The starting design is a 65-residue minibinder that lays a strand along a loop of its target, a putative phosphoglycerate mutase, with a helix and further strands making contact nearby. All structures and outcomes described here come from computational prediction and assessment of the interface, not from measurement.

Target sequence: MSRFPPLFILRHGETEWNAQGRLQGRFDSELTAQGLAQAKSQHRILAQQQLAGFAAISSPQGRAYATAKIALSGLVSPIKTDPALSEIGLGQWAGKNRVEMVRESGARDGFALYELAPEGEGFDALHARCQKFLKELRHPSVVVTHGITSRMLRLILTDQPIGALRSIDGGQGVVFHLSEGKQRRLTLGA

Starting binder sequence: MKKKKYYLLLIDEKGNIVSATEASEKIPKLWIKLKPPDHRAELISAEEYEVYINEKGEIAVRRRQ

Predicted structure:
Amino acid sequence: MSRFPPLFILRHGETEWNAQGRLQGRFDSELTAQGLAQAKSQHRILAQQQLAGFAAISSPQGRAYATAKIALSGLVSPIKTDPALSEIGLGQWAGKNRVEMVRESGARDGFALYELAPEGEGFDALHARCQKFLKELRHPSVVVTHGITSRMLRLILTDQPIGALRSIDGGQGVVFHLSEGKQRRLTLGA
Amino acid sequence: MKKKKYYLLLIDEKGNIVSATEASEKIPKLWIKLKPPDHRAELISAEEYEVYINEKGEIAVRRRQ
């Protein structure tokens, strides 16, 4: 018997700050033209799935909710929000340039910034809120969230240690299917 | 680099600021159109106010000195 109901998990489409290399965290920016196209691709993928009985839950942040409205249009409604799906907090580094912060902080790479940010949320706290969110789910759900939060949810759903977080695919413009402890990356077929 | 003139805030039903978007001349119309129905959008002057992340990791606003 599965510990969690089946999930489809989406990361929001590309934003202006993604394209500019700016860290977002709790801040936000509009979807780019590519971000809109990615949300539409996610819609086409979801339209091929069996969604009867699925709930829809999005991060309240604008980039995620806008992606959800596009990706779930005509497929699942209503779309509820849950702050547990918000991106990892970046504290003092929200809004900063990613490349500059790697250079200034001495971090190994851009991923390390999410762990190192002064007054940032940190991976342990993110793990705890993701675990609580998943434990409280009652229905199969389509979940729309962010890069690091999506990785953490999928880490928990596949029963991996927190140290594996770096290795988990970020997946913008795709849909991940999580069922019975297994992940499948869904794309439009050839 | 364009100077920001406004911040667009998305505010939940409890009054928490859940999103803040910099804007220069152009208001982010997509956020207004696609926001959750139980949230509100508020536009504030970036010349008068600073939007920052407080020590609790939350979006906060303070008047510029």

On the binder's second strand, S19 hydrogen-bonds to target D28, A20 pairs with the backbone of that residue, and E22 forms a salt bridge with target R22. Binder W31, in the helix, lies against target D28, S29, E30, G62, R63 and A66, while binder V51, I53 and I59 cover the region around target R26 and F27. Below, residues belong to the binder unless assigned to the target.

Step 1 changes V to E at position 18 and I to E at position 59, residues that rest on target P60 and R26, respectively. The pair is predicted to be severely damaging. No reliable binding arrangement emerges, possibly because charged groups are costly to shield from water at these packing sites.

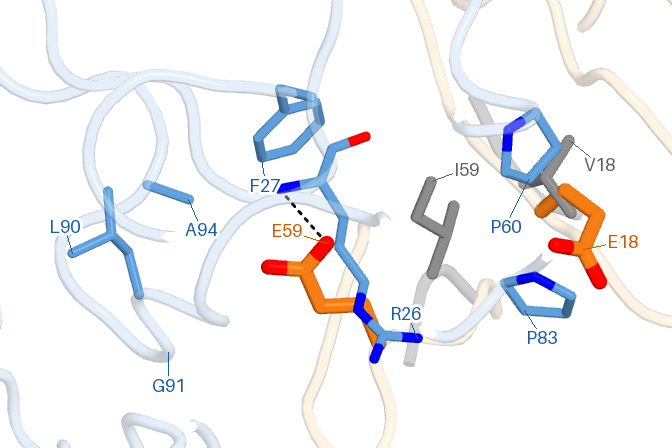
V to E at positions 18 and 59, with old side chains in gray, new ones in orange and target residues, including R26, F27 and P60, in blue. The close-ups each come from a single predicted structure, whose polar contacts are dashed; the text follows the consensus of the predictions, so the two can differ.

Step 2 changes T to S at position 21, which grazes target D28 and S29, and K to E at position 29, which grazes target E30. These mutations are predicted to be tolerated, without benefit, and are not kept. S21 settles against target D28, and E29 has no lasting contact.

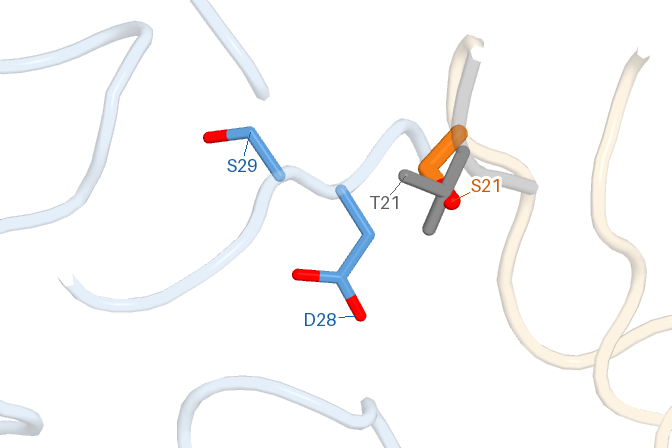
T to S at position 21, beside target D28 and S29.

In step 3, E to S at position 22 replaces the partner of target W17 and R22, and K to H at position 35 alters a faint contact with target Y65. The variant is predicted to be damaging. H35 remains peripheral, while S22 gives up both the packing and the salt bridge, the likelier cause.

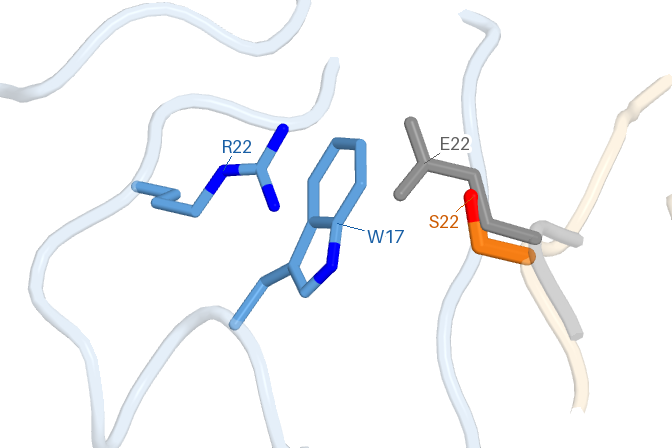
E to S at position 22, with target W17 and R22.

Step 4 combines K to L at position 29, at the fringe of target E30, with I to V at position 59, against target R26. This combination is predicted to be advantageous and becomes the running best. Both positions keep their contacts, and the G57 backbone gains a hydrogen bond to target R26, although I53 leaves that residue and A20 leaves target F27. The smaller valine may let the fifth strand settle differently, but neither mutation is tested alone.

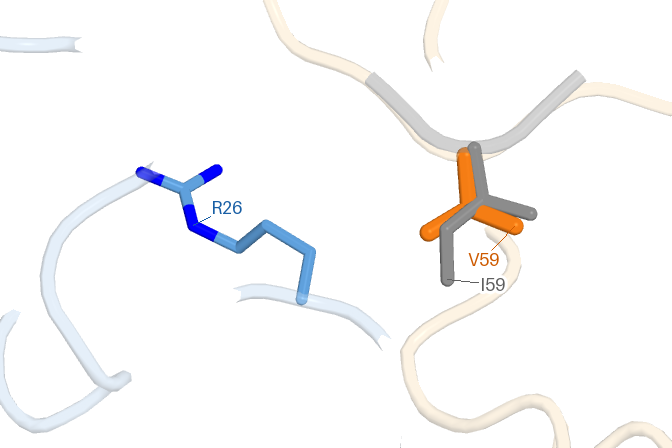
I to V at position 59, against target R26.

Step 5 changes E to D at position 22, the contact for target W17 and R22, and Y to I at position 52, which skims target F27. The predicted effect is damaging. Neither replacement holds a contact. Aspartate keeps the charge but is probably too short to reach the arginine.

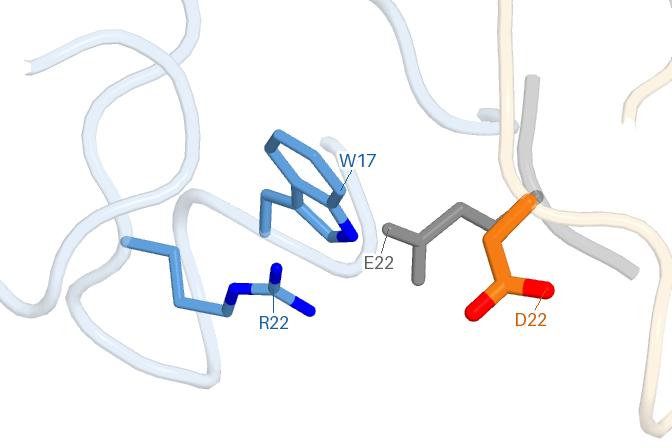
E to D at position 22, near target W17 and R22.

Step 6 introduces P to R at position 28, I to T at position 53 and V to I at position 59. P28 touches target E30, I53 target F27 and G91, and V59 target R26. Together the mutations are predicted to be damaging. R28 disengages, T53 retains only target G91, and I59 stays on target R26. Lost packing or a more flexible loop before the helix could be responsible.

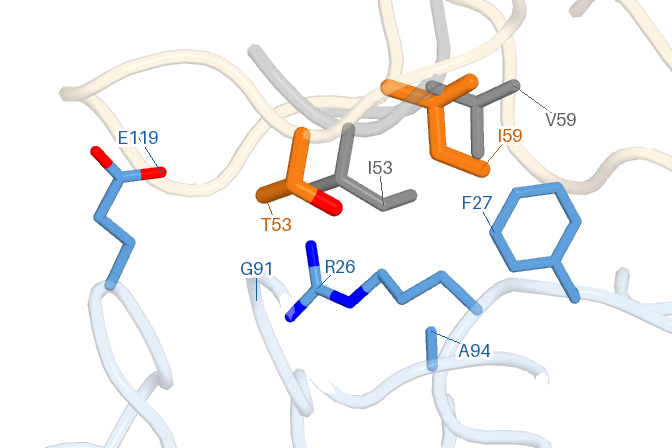
I to T at position 53 and V to I at position 59, around target R26, F27 and G91.

Step 7 changes L to E at position 30, lightly touching target E30 and L36, and P to E at position 36, resting on target Y65 and T81. The result is predicted to be severely damaging. The binder can no longer be placed with confidence, so repulsion from target E30 and loss of the proline's packing are only plausible explanations.

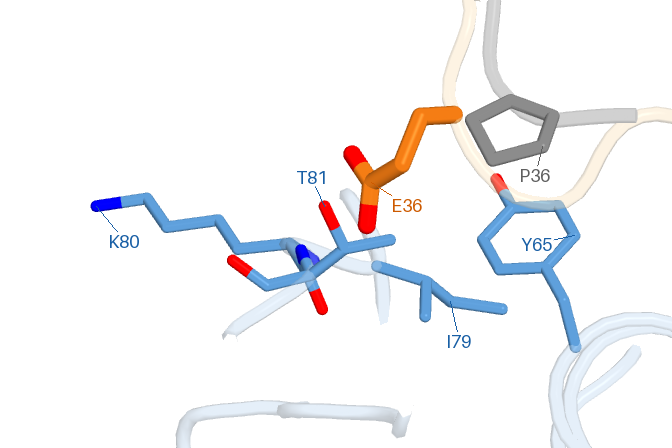
P to E at position 36, near target Y65 and T81, with the variant superimposed on the earlier design's pose.

In step 8, L to H at position 34 affects the contact with target A66 and K69, and I to V at position 53 affects that with target F27 and G91. This pair is predicted to be damaging. Both residues keep their partners, so the contacts alone do not explain the result.

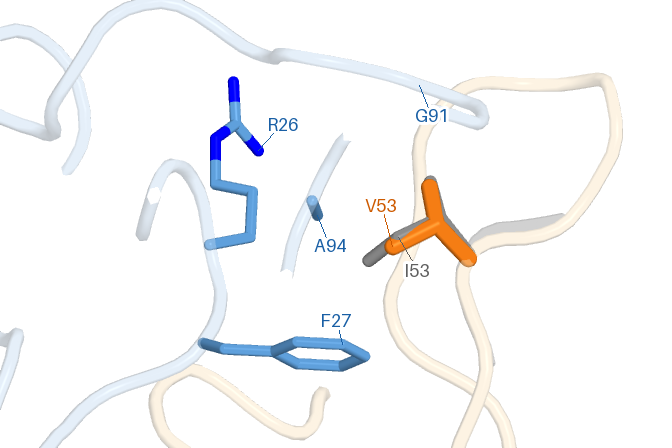
I to V at position 53, beside target F27 and G91.

Step 9 makes L to H at position 10, A to N at position 20 and I to R at position 53. L10 brushes target G62, A20 pairs with target D28, and I53 covers target F27 and G91. The set is predicted to be damaging. H10 and N20 add hydrogen bonds to the backbones of target P60 and R26, respectively, and R53 forms a salt bridge with target E121. These gains apparently fail to offset lost packing at position 53 and between W31 and target D28, S29 and E30.

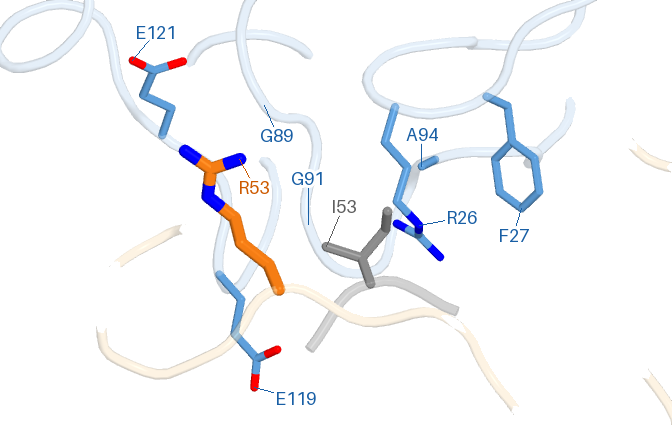
I to R at position 53, among target F27, G91 and E121.

Step 10 changes V to L at position 18, on target P60, and K to F at position 35, marginally on target Y65. The mutations are predicted to be strongly damaging. L18 keeps its partner and F35 reaches target G62, but S19 loses its hydrogen bond and packing with target D28. Added bulk may shift the second strand.

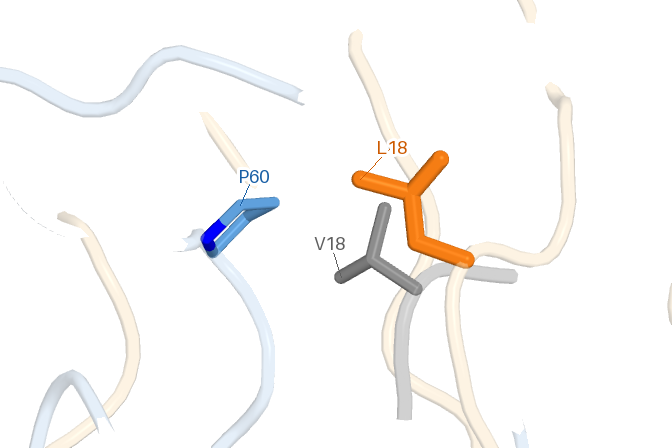
V to L at position 18, against target P60.

Step 11 pairs E to N at position 22, which engages target W17 and R22, with E to K at position 55, which scarcely meets target E119. The predicted outcome is damaging. N22 still touches target W17 and K55 lies against target E119, but this seemingly cannot replace the salt bridge.

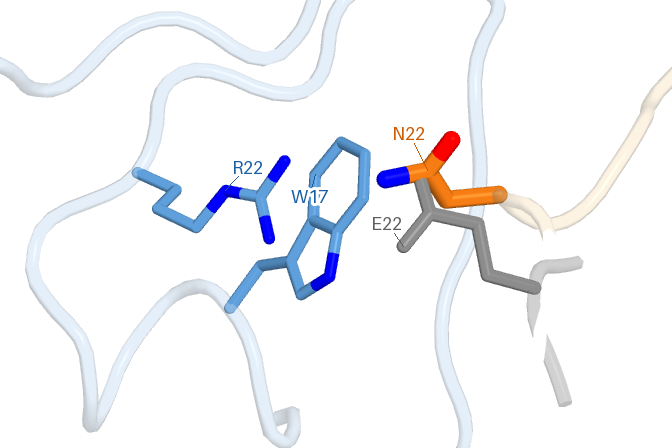
E to N at position 22, with target W17 and R22.

Step 12 introduces L to H at position 10, V to Y at position 18 and P to W at position 36. L10 grazes target G62, V18 sits on target P60, and P36 meets target Y65 and T81. This variant is predicted to be severely damaging. Its placement is uncertain; the large rings may not fit where compact residues sat.

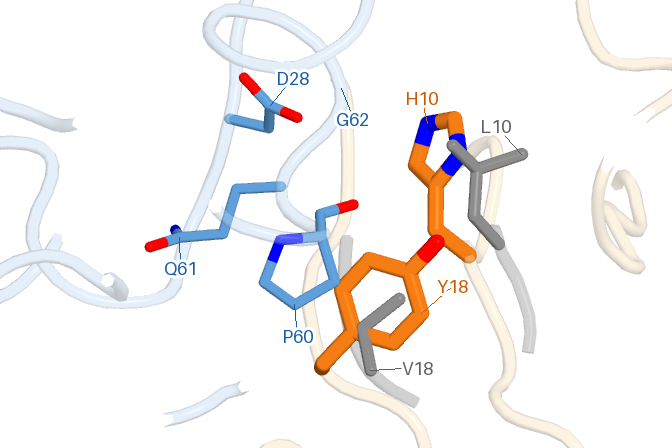
V to Y at position 18 and L to H at position 10, near target P60, Q61 and G62, with the variant overlaid on the earlier design's pose.

Step 13 changes T to I at position 21, I to L at position 53 and V to L at position 59. T21 contacts target D28, I53 target F27 and G91, and V59 target R26. The mutations are predicted to be tolerated, leaving the running best unchanged. I21 spans target D28 to E30, while the leucines share target R26, F27 and G91, which probably preserves the nonpolar cover there.

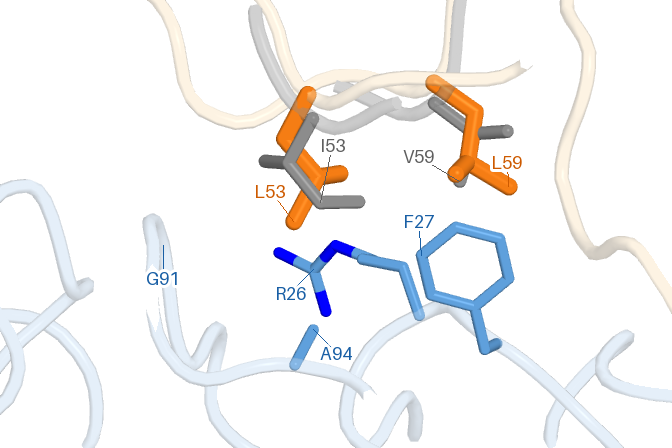
I to L at position 53 and V to L at position 59, around target R26, F27 and G91.

In step 14, S to Y at position 19 and T to R at position 21 replace residues lying against target D28, the serine also hydrogen-bonding to it. The change is predicted to be damaging. Y19 spreads over target D28, Q61 and G62, and R21 forms a salt bridge with target D28. Losing the serine's hydrogen bond and some packing by P28 and W31 may outweigh these additions.

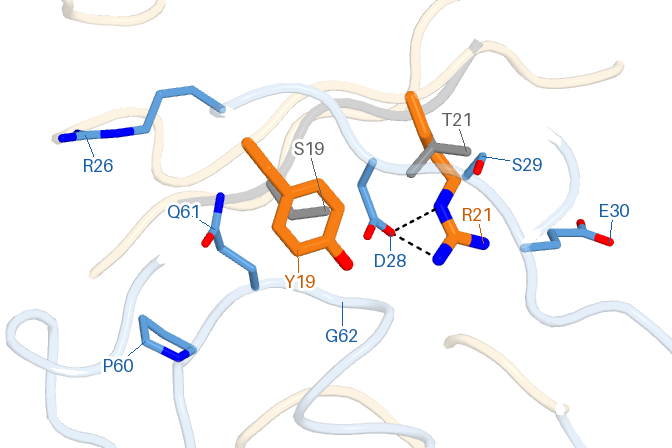
S to Y at position 19 and T to R at position 21, near target D28, E30, Q61 and G62.

Step 15 makes E to Q at position 22, the partner of target W17 and R22, and E to N at position 55, at the edge of target E119. The pair is predicted to be damaging. N55 stays marginal and Q22 makes only glancing contacts. Because glutamine is close to glutamate in size, the missing charge is the likely cause.

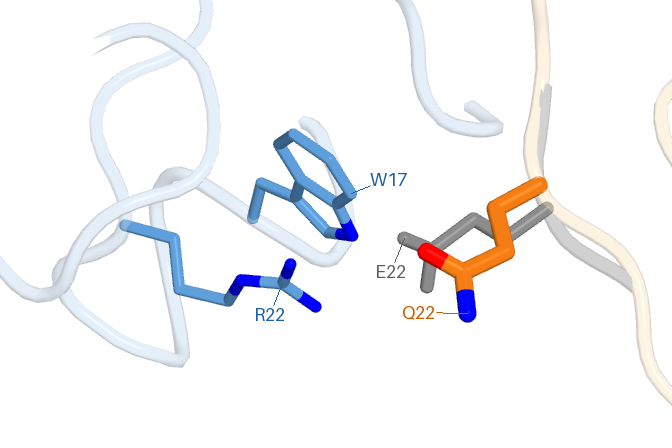
E to Q at position 22, beside target W17 and R22.

Step 16 changes W to D at position 31, L to Y at position 34 and I to P at position 53. W31 bridges target D28 through L31 and target G62, R63 and A66; L34 meets target A66 and K69, and I53 target F27 and G91. The predicted effect is severely damaging. D31 sits close to acidic target D28 and E30, suggesting repulsion. Y34 adds target I70, while P53 loses target F27 and may distort its strand.

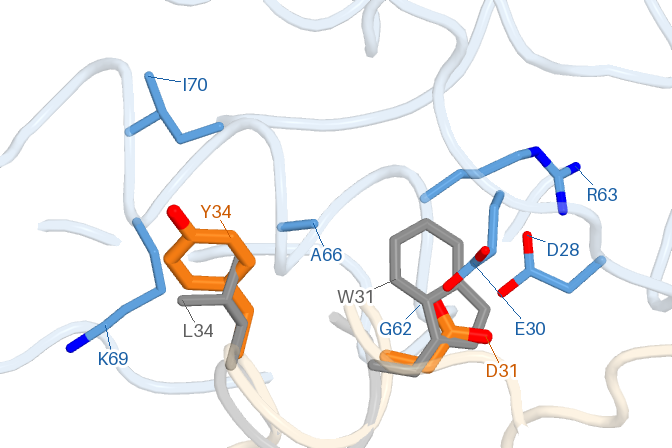
W to D at position 31 and L to Y at position 34, with target D28, E30, A66 and K69.

Step 17 combines K to E at position 4 and E to L at position 42, neither in steady contact, with W to L at position 31, wedged between the target's D28 loop and G62 helix. The combination is predicted to be advantageous and becomes the running best. E4 and L42 remain out of contact. L31 rests on target E30 and G62, and the backbones of L29, L30 and L31 now hydrogen-bond to target E30. The smaller leucine may let the start of the helix approach this glutamate, though its contribution is not isolated.

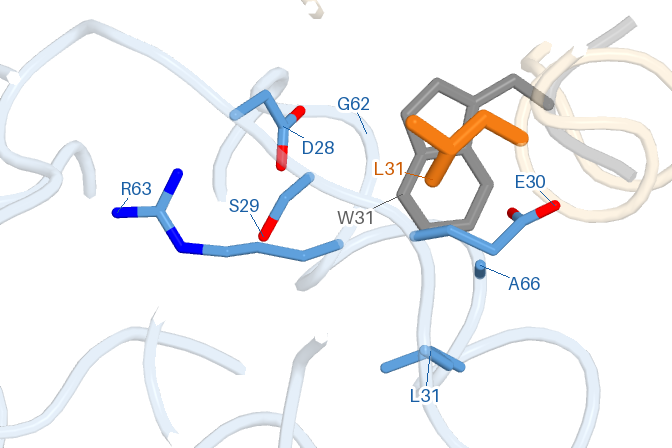
W to L at position 31, among target D28, E30, G62 and A66.

Step 18 makes P to D at position 28, L to M at position 34 and G to A at position 57. P28 touches target E30, L34 meets target A66, K69 and I70, and the G57 backbone bonds to target R26. These mutations are predicted to be damaging. M34 keeps its partners, but D28 disengages and both A57 and L29 lose their hydrogen bonds, which may account for the decline.

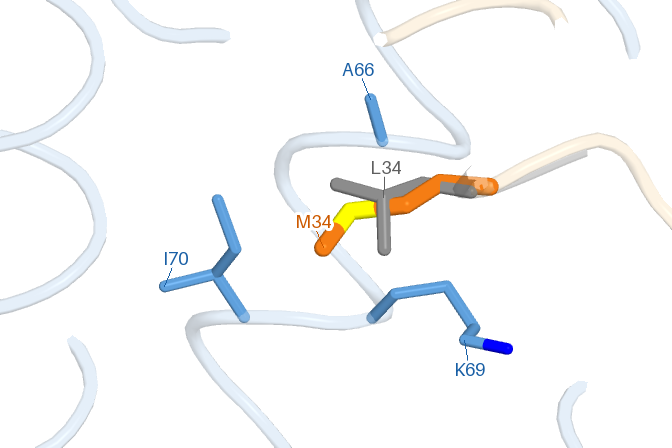
L to M at position 34, against target A66, K69 and I70.

The overall best design comes from step 17 and carries E4, L29, L31, L42 and V59. Relative to the start, these mutations together are predicted to be strongly advantageous, and the interface is modelled with confidence.

Final binder sequence: MKKEKYYLLLIDEKGNIVSATEASEKIPLLLIKLKPPDHRALLISAEEYEVYINEKGEVAVRRRQ

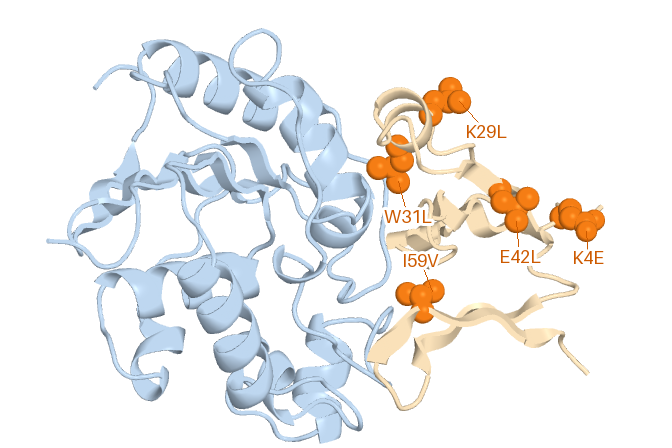
The final complex, with the target in pale blue, the binder in pale orange and side chains that differ from the start as orange spheres.

Against this target, the predictions favor a strand that pairs with target D28 through A20, with compact V18 on target P60 and a small hydrogen-bonding serine at position 19. They favor glutamate at position 22, whose length and charge suit target W17 and R22; every variant replacing it fares worse, although each also carries another mutation. The preferred helix follows P28, offers its backbone to target E30 and has leucines at positions 31 and 34, with P36 beyond it on target Y65. Around target R26 and F27, the favored residues are aliphatic at positions 53 and 59, with glycine at 57. The predictions argue against acidic residues near target D28 and E30, extra bulk at positions 18 and 19, and exchanging nonpolar packing for polar or charged groups, even where a new salt bridge forms.